# Interface mutations in an antibody Fv against a Bacteroidota heavy-metal-associated domain-containing protein

A lysine set in an aspartate-rich loop is the most distinctive residue of this site on a heavy-metal-associated domain-containing protein from Bacteroidota. The sequence used may represent one domain of the protein.

Target: MRSVKKSATMAIAIVTFLAFTAFTNYKTETVKIQTSAVCGSCESTLKTALSKVDGIKSVSLNVDNAVLTVKYDSKQADTDKIRKAISLAGYDADDVKADPTAYENLHSCCKKDAVH

Starting Fv: VH: QVQLTESGPGLVAPSQSLSITCTVSGFSLTSVDIHWVRQPPGKGLEWLVVIRFRGIPFYNSALKSRLSISKDNSKSQVFLKMNSLQTDDTAMYYCARLDADNYWGQGTTLTVSS VL: DIELTQSPATLSVTPGDSVSLSCRASQSIGEQLHWYQQKSHESPRLLIKYANKLESGIPSRFSGSGSGTDFTLSINSVETEDFGMYFCQQDYRYPSTFGGGTKLEIK

Backbone model:
């Protein structure tokens, strides 16, 4: 005469606890990165480059001051990955310099000598 | 023709401040980054600071509390200031473009001595 | 900060010898490493940009190789005008840094 009803209750509680902890680990962060962008078409290039990074939620460029605002899932991305992706798209990203090959492949309107 | 020319005080007493001007020609400061690099007598090159084309500076980590940089795009001039000079700040000071287009000034000597 | 370590500190050779100079970065810098020559009482002169691209006007006996953390400057058949100091520089990330230099001197 053994009761097995207690084992089913404990299993349900464990599964509920694991699901709750997984859900609470999700976190959206925002970072502002100073770039070398010079024109509005730079936003399209940067959006395309960052779309290849897992966890990117949104990308917005302020063309007047070249600041890129990036919202991201901190479990999937971090600021170092974001700066690297901007660099590989041909733009400076804070203290990280643009990849020189990617910079040379930019359209002429997106290079530093187009600034006035 | 691209040129960079440094001008500075030559001799300064310890604890005083250094001000050096880099005057450029043949290009616009709005489209290039300008660097400062120093070299003590008989020693290697030490990178000091960059001022980016938009005016944003990045400093040598060990010196940043004593350094400041600014520019006047319309006068084609870049200004380096260093405070609290000591004798080991004695060096040749260069301004330069260090990207794919590489140009150096001739340098200006600073001697820090009583 | 990214540290660059150059070796050897001094390299004594006879004209006609072929030599290699080493530069090692404390972290990966891709190919964003440059090589300079400096003769006495002169400003530095760029030889190689982006690890392996020969600068215009530099003799073809100079070449560069490497990526990541390990980089080499090679001089085939050293000429008398090649004696002097050689520096590497990274500009992958600010603050930019120079190596300590290698002196190439006549044996």

Binder residues are marked HC (heavy chain) or LC (light chain) and numbered sequentially along each chain, not by an antibody scheme. All structures and effects described here are model-based predictions, untested by experiment.

In the starting complex, that lysine, target K97, forms salt bridges with HC D99 and LC D91, while CDR-L3 hydrogen-bonds to the backbone of its loop. CDR-H2 spans target Q34 to V38, A66 and D92 to D95, and CDR-H1 faces the target's C-terminal segment. Each mutant is built from and compared with the parent, the best design at that point.

## HC S31M

The HC S31M mutant is dropped, as it is predicted to bind the target worse. This CDR-H1 serine rests against target D113, and methionine does the same without adding a contact. A longer, nonpolar side chain may be a poor partner for this charged part of the surface.

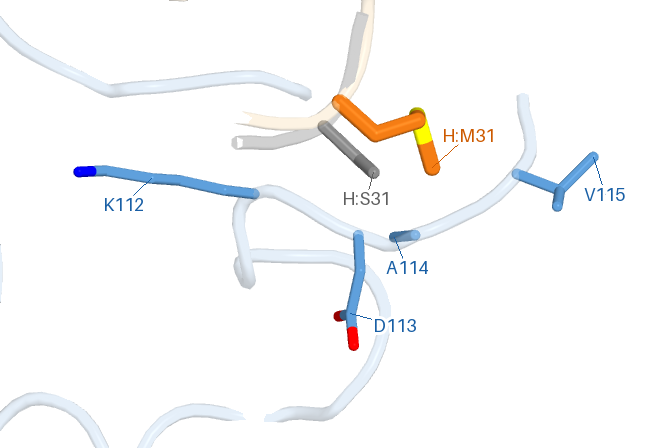
HC S31M beside target K112 to V115, with the old side chain in gray, the new one in orange and target residues in blue. Each close-up shows one of several predicted models, with close polar atoms joined by dashes; the text counts only contacts that most of the models share.

## HC F58H

HC F58H is classified as reducing predicted affinity. The CDR-H2 phenylalanine lies against target D94 and D95, which histidine only grazes. An unfavorable approach of HC D33 to target D92 disappears, but another arises between HC R52 and target K112. The smaller ring probably covers the loop less effectively.

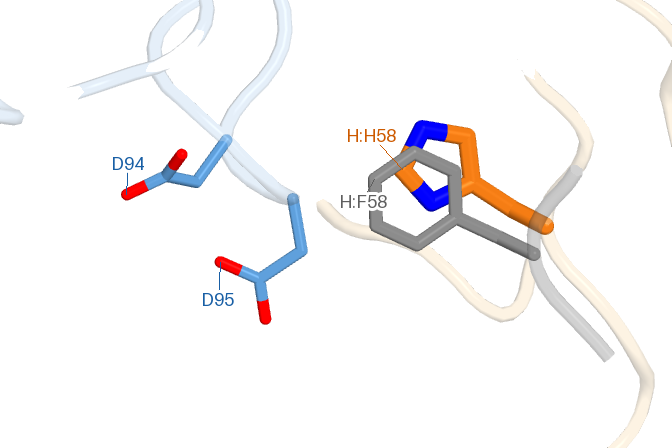
HC F58H with target D94 and D95.

## HC R54F

Next to the parent, HC R54F is predicted to bind far worse. The CDR-H2 arginine hydrogen-bonds to the backbone of target A37 and leans on A66. With phenylalanine, the Fv cannot be placed reliably, so its contacts are unknown. One plausible cause is that the ring has no hydrogen-bond donor to offer the backbone.

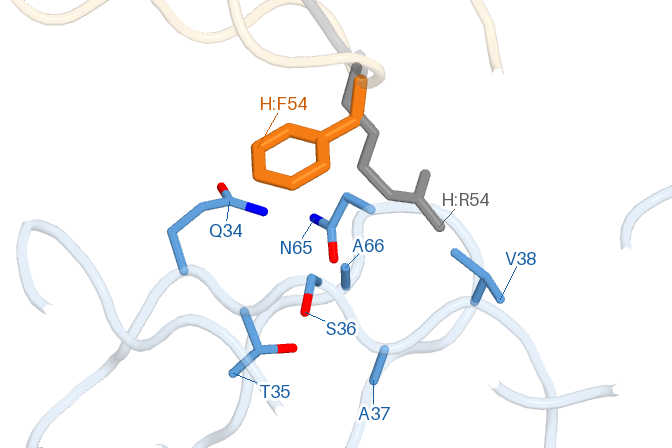
HC R54F with target Q34 to V38, N65 and A66.

## HC T30V

The HC T30V mutant is kept, with better predicted binding, and becomes the parent. Threonine at this CDR-H1 position only brushes target K112 and V115, whereas valine packs against V115. Exchanging a hydroxyl for a methyl preserves the branched shape and likely gives the target valine a more suitable, nonpolar neighbor.

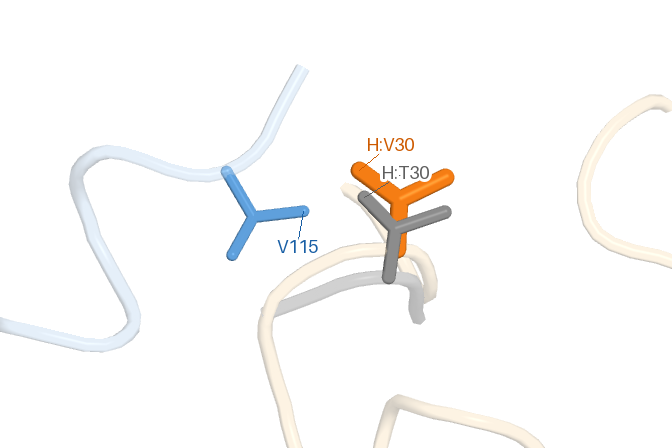
HC T30V with target V115.

## LC Y94K

LC Y94K is classified as greatly reducing predicted affinity. The CDR-L3 tyrosine lies against target D95 and K97, and its backbone hydrogen-bonds to that of D95. The mutant yields no dependable binding geometry. Although lysine might seem suited to an acidic loop, it removes a broad ring and could put a positive charge beside target K97.

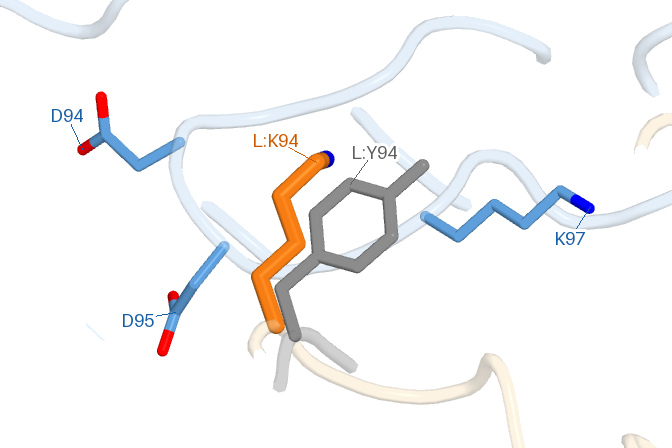
LC Y94K with target D94, D95 and K97.

## LC Y92D

Relative to the parent, LC Y92D is expected to bind worse. This CDR-L3 position retains its main-chain hydrogen bond to target K97, but neighboring LC R93 loses both its packing and its salt bridge with target D95. The added carboxylate may distract that arginine or be repelled by the acidic loop.

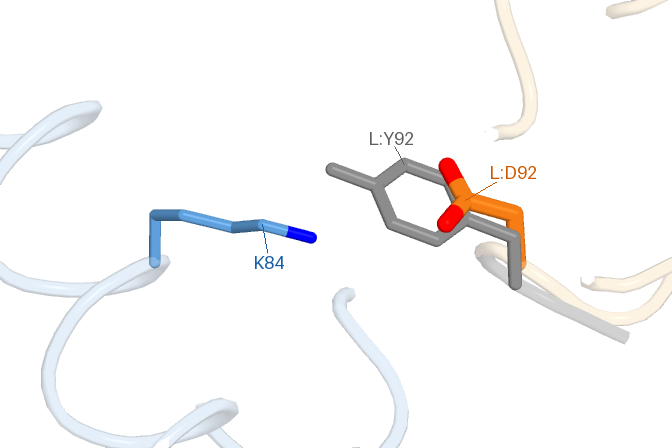
LC Y92D with target K84.

## HC V30F/R52Y

The HC V30F/R52Y mutant is set aside for weaker predicted binding. At HC position 30, close packing on target V115 gives way to glancing contact with V115 and H116. In CDR-H2, HC Y52 keeps the arginine's hydrogen bond to the target D94 backbone but lacks its salt bridge to D92. LC R93 gains contact with target V96. Either mutation could account for the decline.

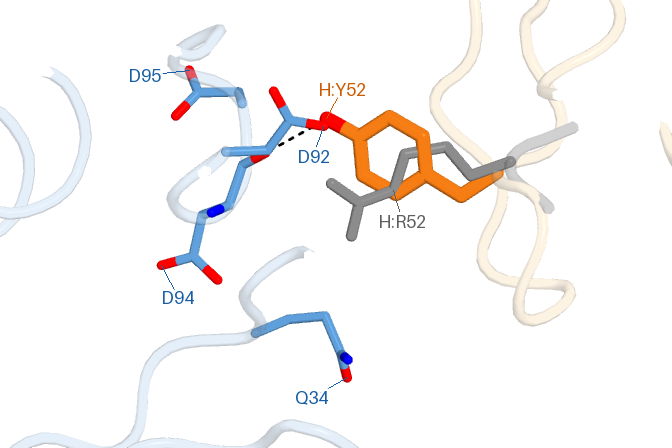
HC R52Y with target Q34, D92, D94 and D95.

## HC S31Y/LC Y94L

HC S31Y/LC Y94L is classified as sharply lowering computed affinity. HC S31 only skims the target in this parent, and tyrosine packs against target K112, D113 and H116. LC L94 preserves the backbone bond and packing with target D95 but loses K97. In addition, HC V30 and F53 lose their packing on target V115, and HC F58 on target D94. The new tyrosine may displace its neighbors, or leucine may support the loop poorly; the two effects cannot be separated.

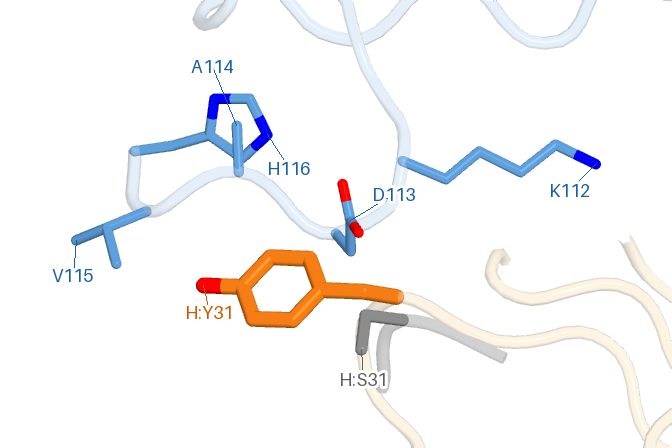
HC S31Y with target K112 to H116.

## HC S31Q

Next to the parent, HC S31Q is predicted to bind better, and it is carried forward with HC T30V. Where serine barely reaches target K112, D113 and V115, glutamine packs against them and hydrogen-bonds to the backbone of D113 and V115. Methionine has similar reach but did not help in the starting design, which suggests that the amide matters more than length alone.

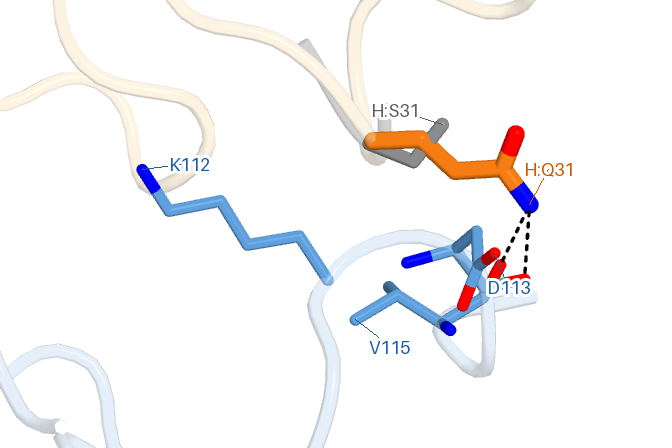
HC S31Q with target K112, D113 and V115.

## HC F58H revisited

The HC F58H mutant is dropped on this parent too, with worse predicted binding. Histidine now hydrogen-bonds to target D95 in place of packing on D94 and D95, and HC D99 gains a salt bridge to target K112. HC D33 again moves clear of target D92. However, HC R52 loses its bond to the target D94 backbone and approaches positively charged K112, while LC R93 loses its salt bridge to target D95. The new polar contacts apparently do not repay these losses.

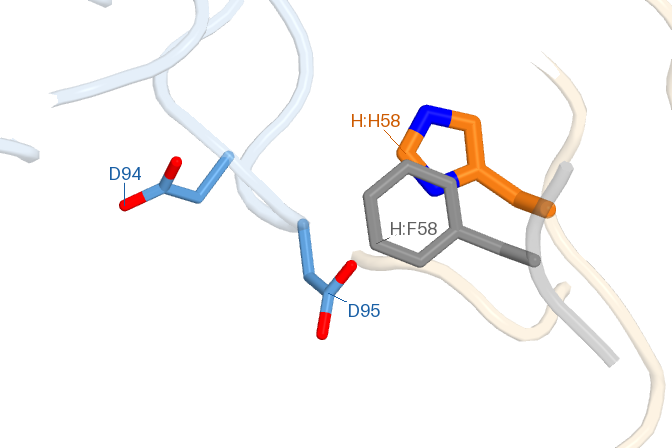
HC F58H beside target D94 and D95.

## HC F53G

HC F53G falls in the class of large losses in predicted affinity. This CDR-H2 ring bridges separate stretches of the target, touching S36 and V38 in one and K112 and V115 in the other. Glycine makes no persistent contact. HC V30 also loses target V115, and HC Q31 loses its hydrogen bonds to the target backbone, although LC R93 gains packing on target V96. The ring thus seems both to bury surface and to hold the target's C-terminal segment against CDR-H1.

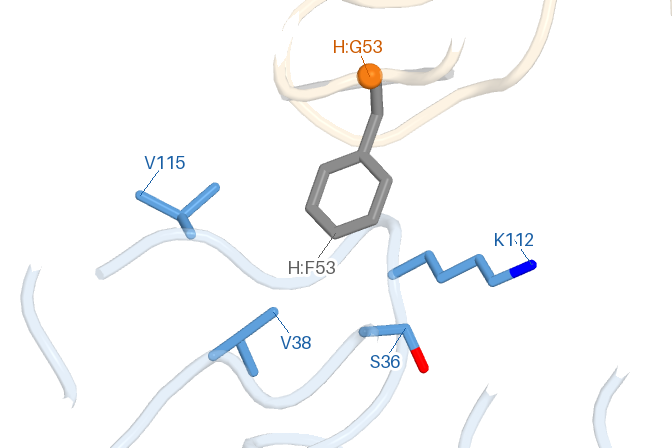
HC F53G with target S36, V38, K112 and V115.

## LC Y50F/R93H

Compared with the parent, LC Y50F/R93H is modelled to bind far worse. In CDR-L2, LC F50 rests on target P100 as the tyrosine does. In CDR-L3, the arginine's packing and salt bridge with target D95 give way to faint histidine contacts with D95, V96 and K97. The shorter, mostly neutral histidine is the likelier cause, though neither mutation is tested alone.

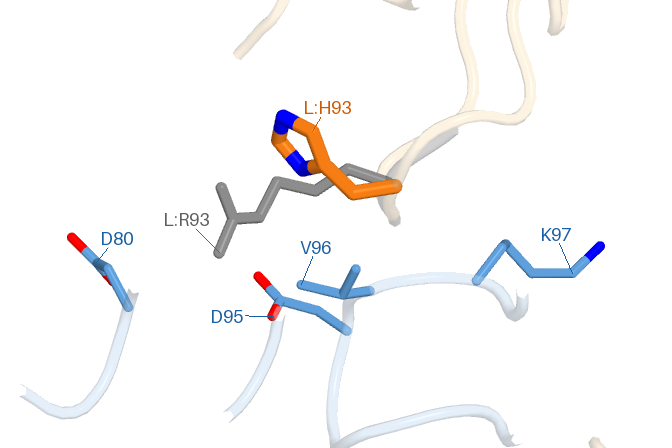
LC R93H with target D80, D95, V96 and K97.

## LC Y92G

The LC Y92G mutant shows no real gain or loss in predicted binding, and the parent is retained. Glycine maintains the main-chain hydrogen bond to target K97, although LC Q32 loses its packing on target P100. The ring appears dispensable in this parent, so the earlier aspartate penalty more likely reflects added charge than the missing tyrosine.

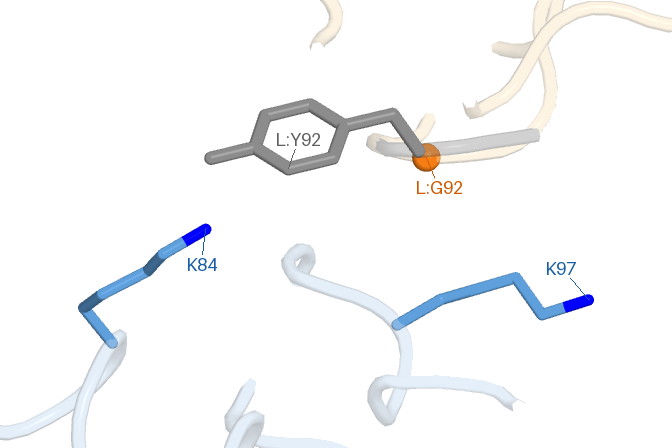
LC Y92G with target K84 and K97.

## HC R54V

HC R54V is classified as severely reducing predicted affinity. In this parent, the arginine hydrogen-bonds to the backbone of target A37 and D64 and lies against A66. No reliable complex emerges with valine, which presumably lacks both the reach and the donor groups to engage those loops.

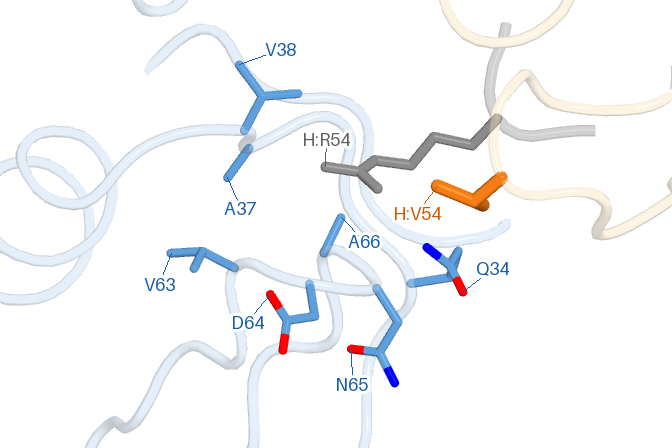
HC R54V with target Q34, A37, V38 and V63 to A66.

## HC R54I

Against the parent, HC R54I is also expected to bind far worse. The binding geometry is again uncertain, so no replacement can be identified for the arginine's contacts with target A37, D64 and A66. Slightly more hydrocarbon than valine offers does not appear to compensate for lost hydrogen bonding.

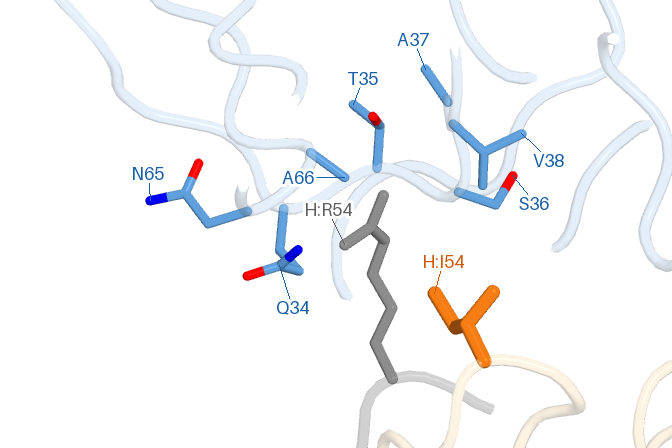
HC R54I with target Q34 to V38, N65 and A66.

## LC Q32M

The LC Q32M mutant leaves predicted binding about the same and is not adopted. Glutamine and methionine at this CDR-L1 position both sit against target P100. The proline ring seems to accept a side chain of this length whether its end is polar or not.

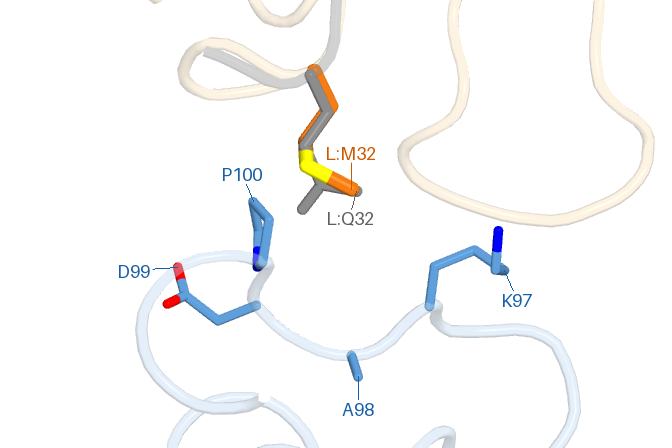
LC Q32M with target K97 to P100.

## HC R54P

HC R54P is classified as greatly lowering computed affinity. As with the other replacements of this arginine, the Fv has no well-defined position on the target. Proline cannot donate hydrogen bonds to the backbone of target A37 or D64, and it may also distort CDR-H2.

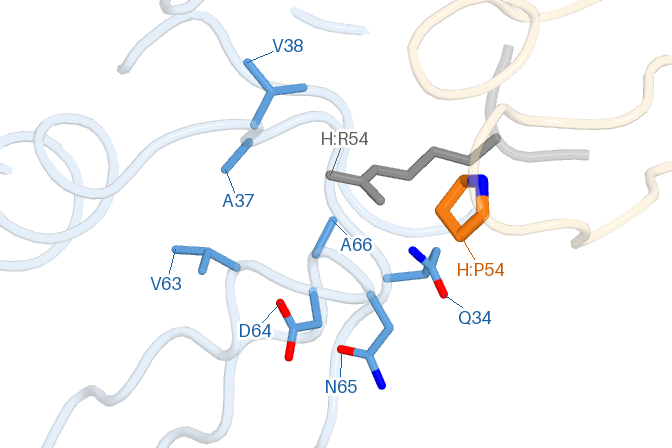
HC R54P with target Q34, A37, V38 and V63 to A66.

## HC R52T/LC G30D

Next to the parent, HC R52T/LC G30D is predicted to bind better, and both mutations are kept. HC T52 makes no lasting contact, giving up the arginine's salt bridge to target D92 and its bond to the D94 backbone. In CDR-L1, where glycine had no stable partner, LC D30 forms a salt bridge with K84 on a target helix, and LC Y92 gains a hydrogen bond to the same lysine. The new ion pair may outweigh the lost one, or removing an arginine that can approach target K112 may itself help. Neither mutation can be credited alone.

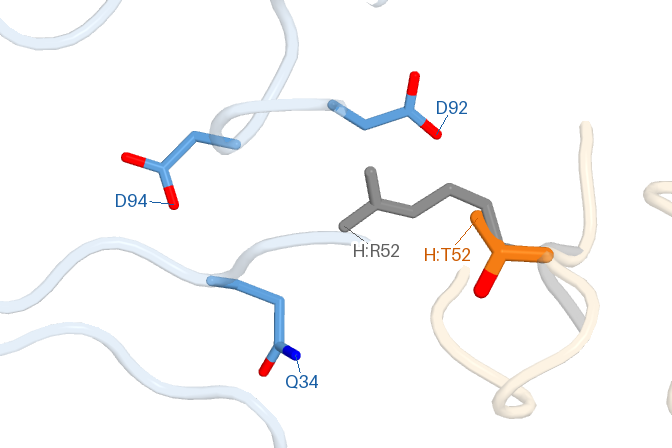
HC R52T with target Q34, D92 and D94.

## Final design and site preferences

The best design combines HC T30V/S31Q/R52T with LC G30D. It is predicted to bind far better than the starting Fv, and its interface is modelled with confidence.

Final Fv: VH: QVQLTESGPGLVAPSQSLSITCTVSGFSLVQVDIHWVRQPPGKGLEWLVVITFRGIPFYNSALKSRLSISKDNSKSQVFLKMNSLQTDDTAMYYCARLDADNYWGQGTTLTVSS VL: DIELTQSPATLSVTPGDSVSLSCRASQSIDEQLHWYQQKSHESPRLLIKYANKLESGIPSRFSGSGSGTDFTLSINSVETEDFGMYFCQQDYRYPSTFGGGTKLEIK

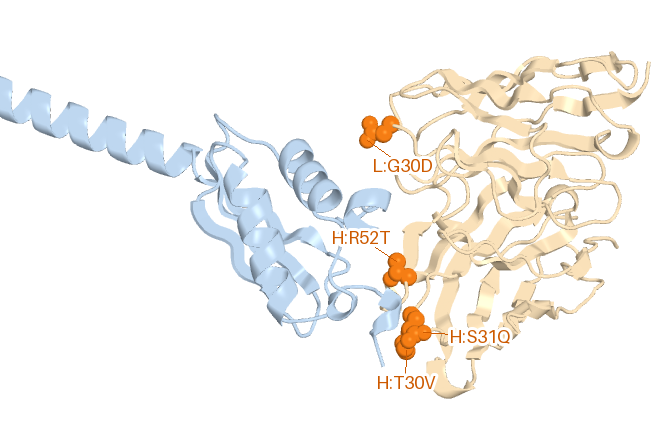
The whole final complex, with the target in pale blue, the binder in pale orange and side chains that differ from the start as orange spheres.

On the heavy chain, the predictions favor an interface built around CDR-H2. HC position 54 calls for a long hydrogen-bond donor such as arginine, which in the final complex bonds to the target D64 backbone and packs against N65 and A66. Phenylalanine suits HC position 53, between target V38 and V115, and HC position 58, over target D94 and D95. The target's C-terminal segment favors a compact nonpolar residue at HC position 30 and an amide long enough to reach its backbone at HC position 31.

On the light chain, the predictions favor keeping the CDR-L3 backbone paired with the target loop, with tyrosine at LC position 94 against target D95 and K97 and probably arginine at LC position 93 for D95. An aspartate at LC position 30, facing target K84, is favored together with threonine at HC position 52. LC position 32 tolerates methionine, and LC position 92 tolerates glycine, at least before the target K84 contact forms.

The changes the predictions argue against are nonpolar replacements of HC R54, removal of the HC F53 ring, histidine at HC position 58, methionine at HC position 31, lysine at LC position 94 and aspartate at LC position 92.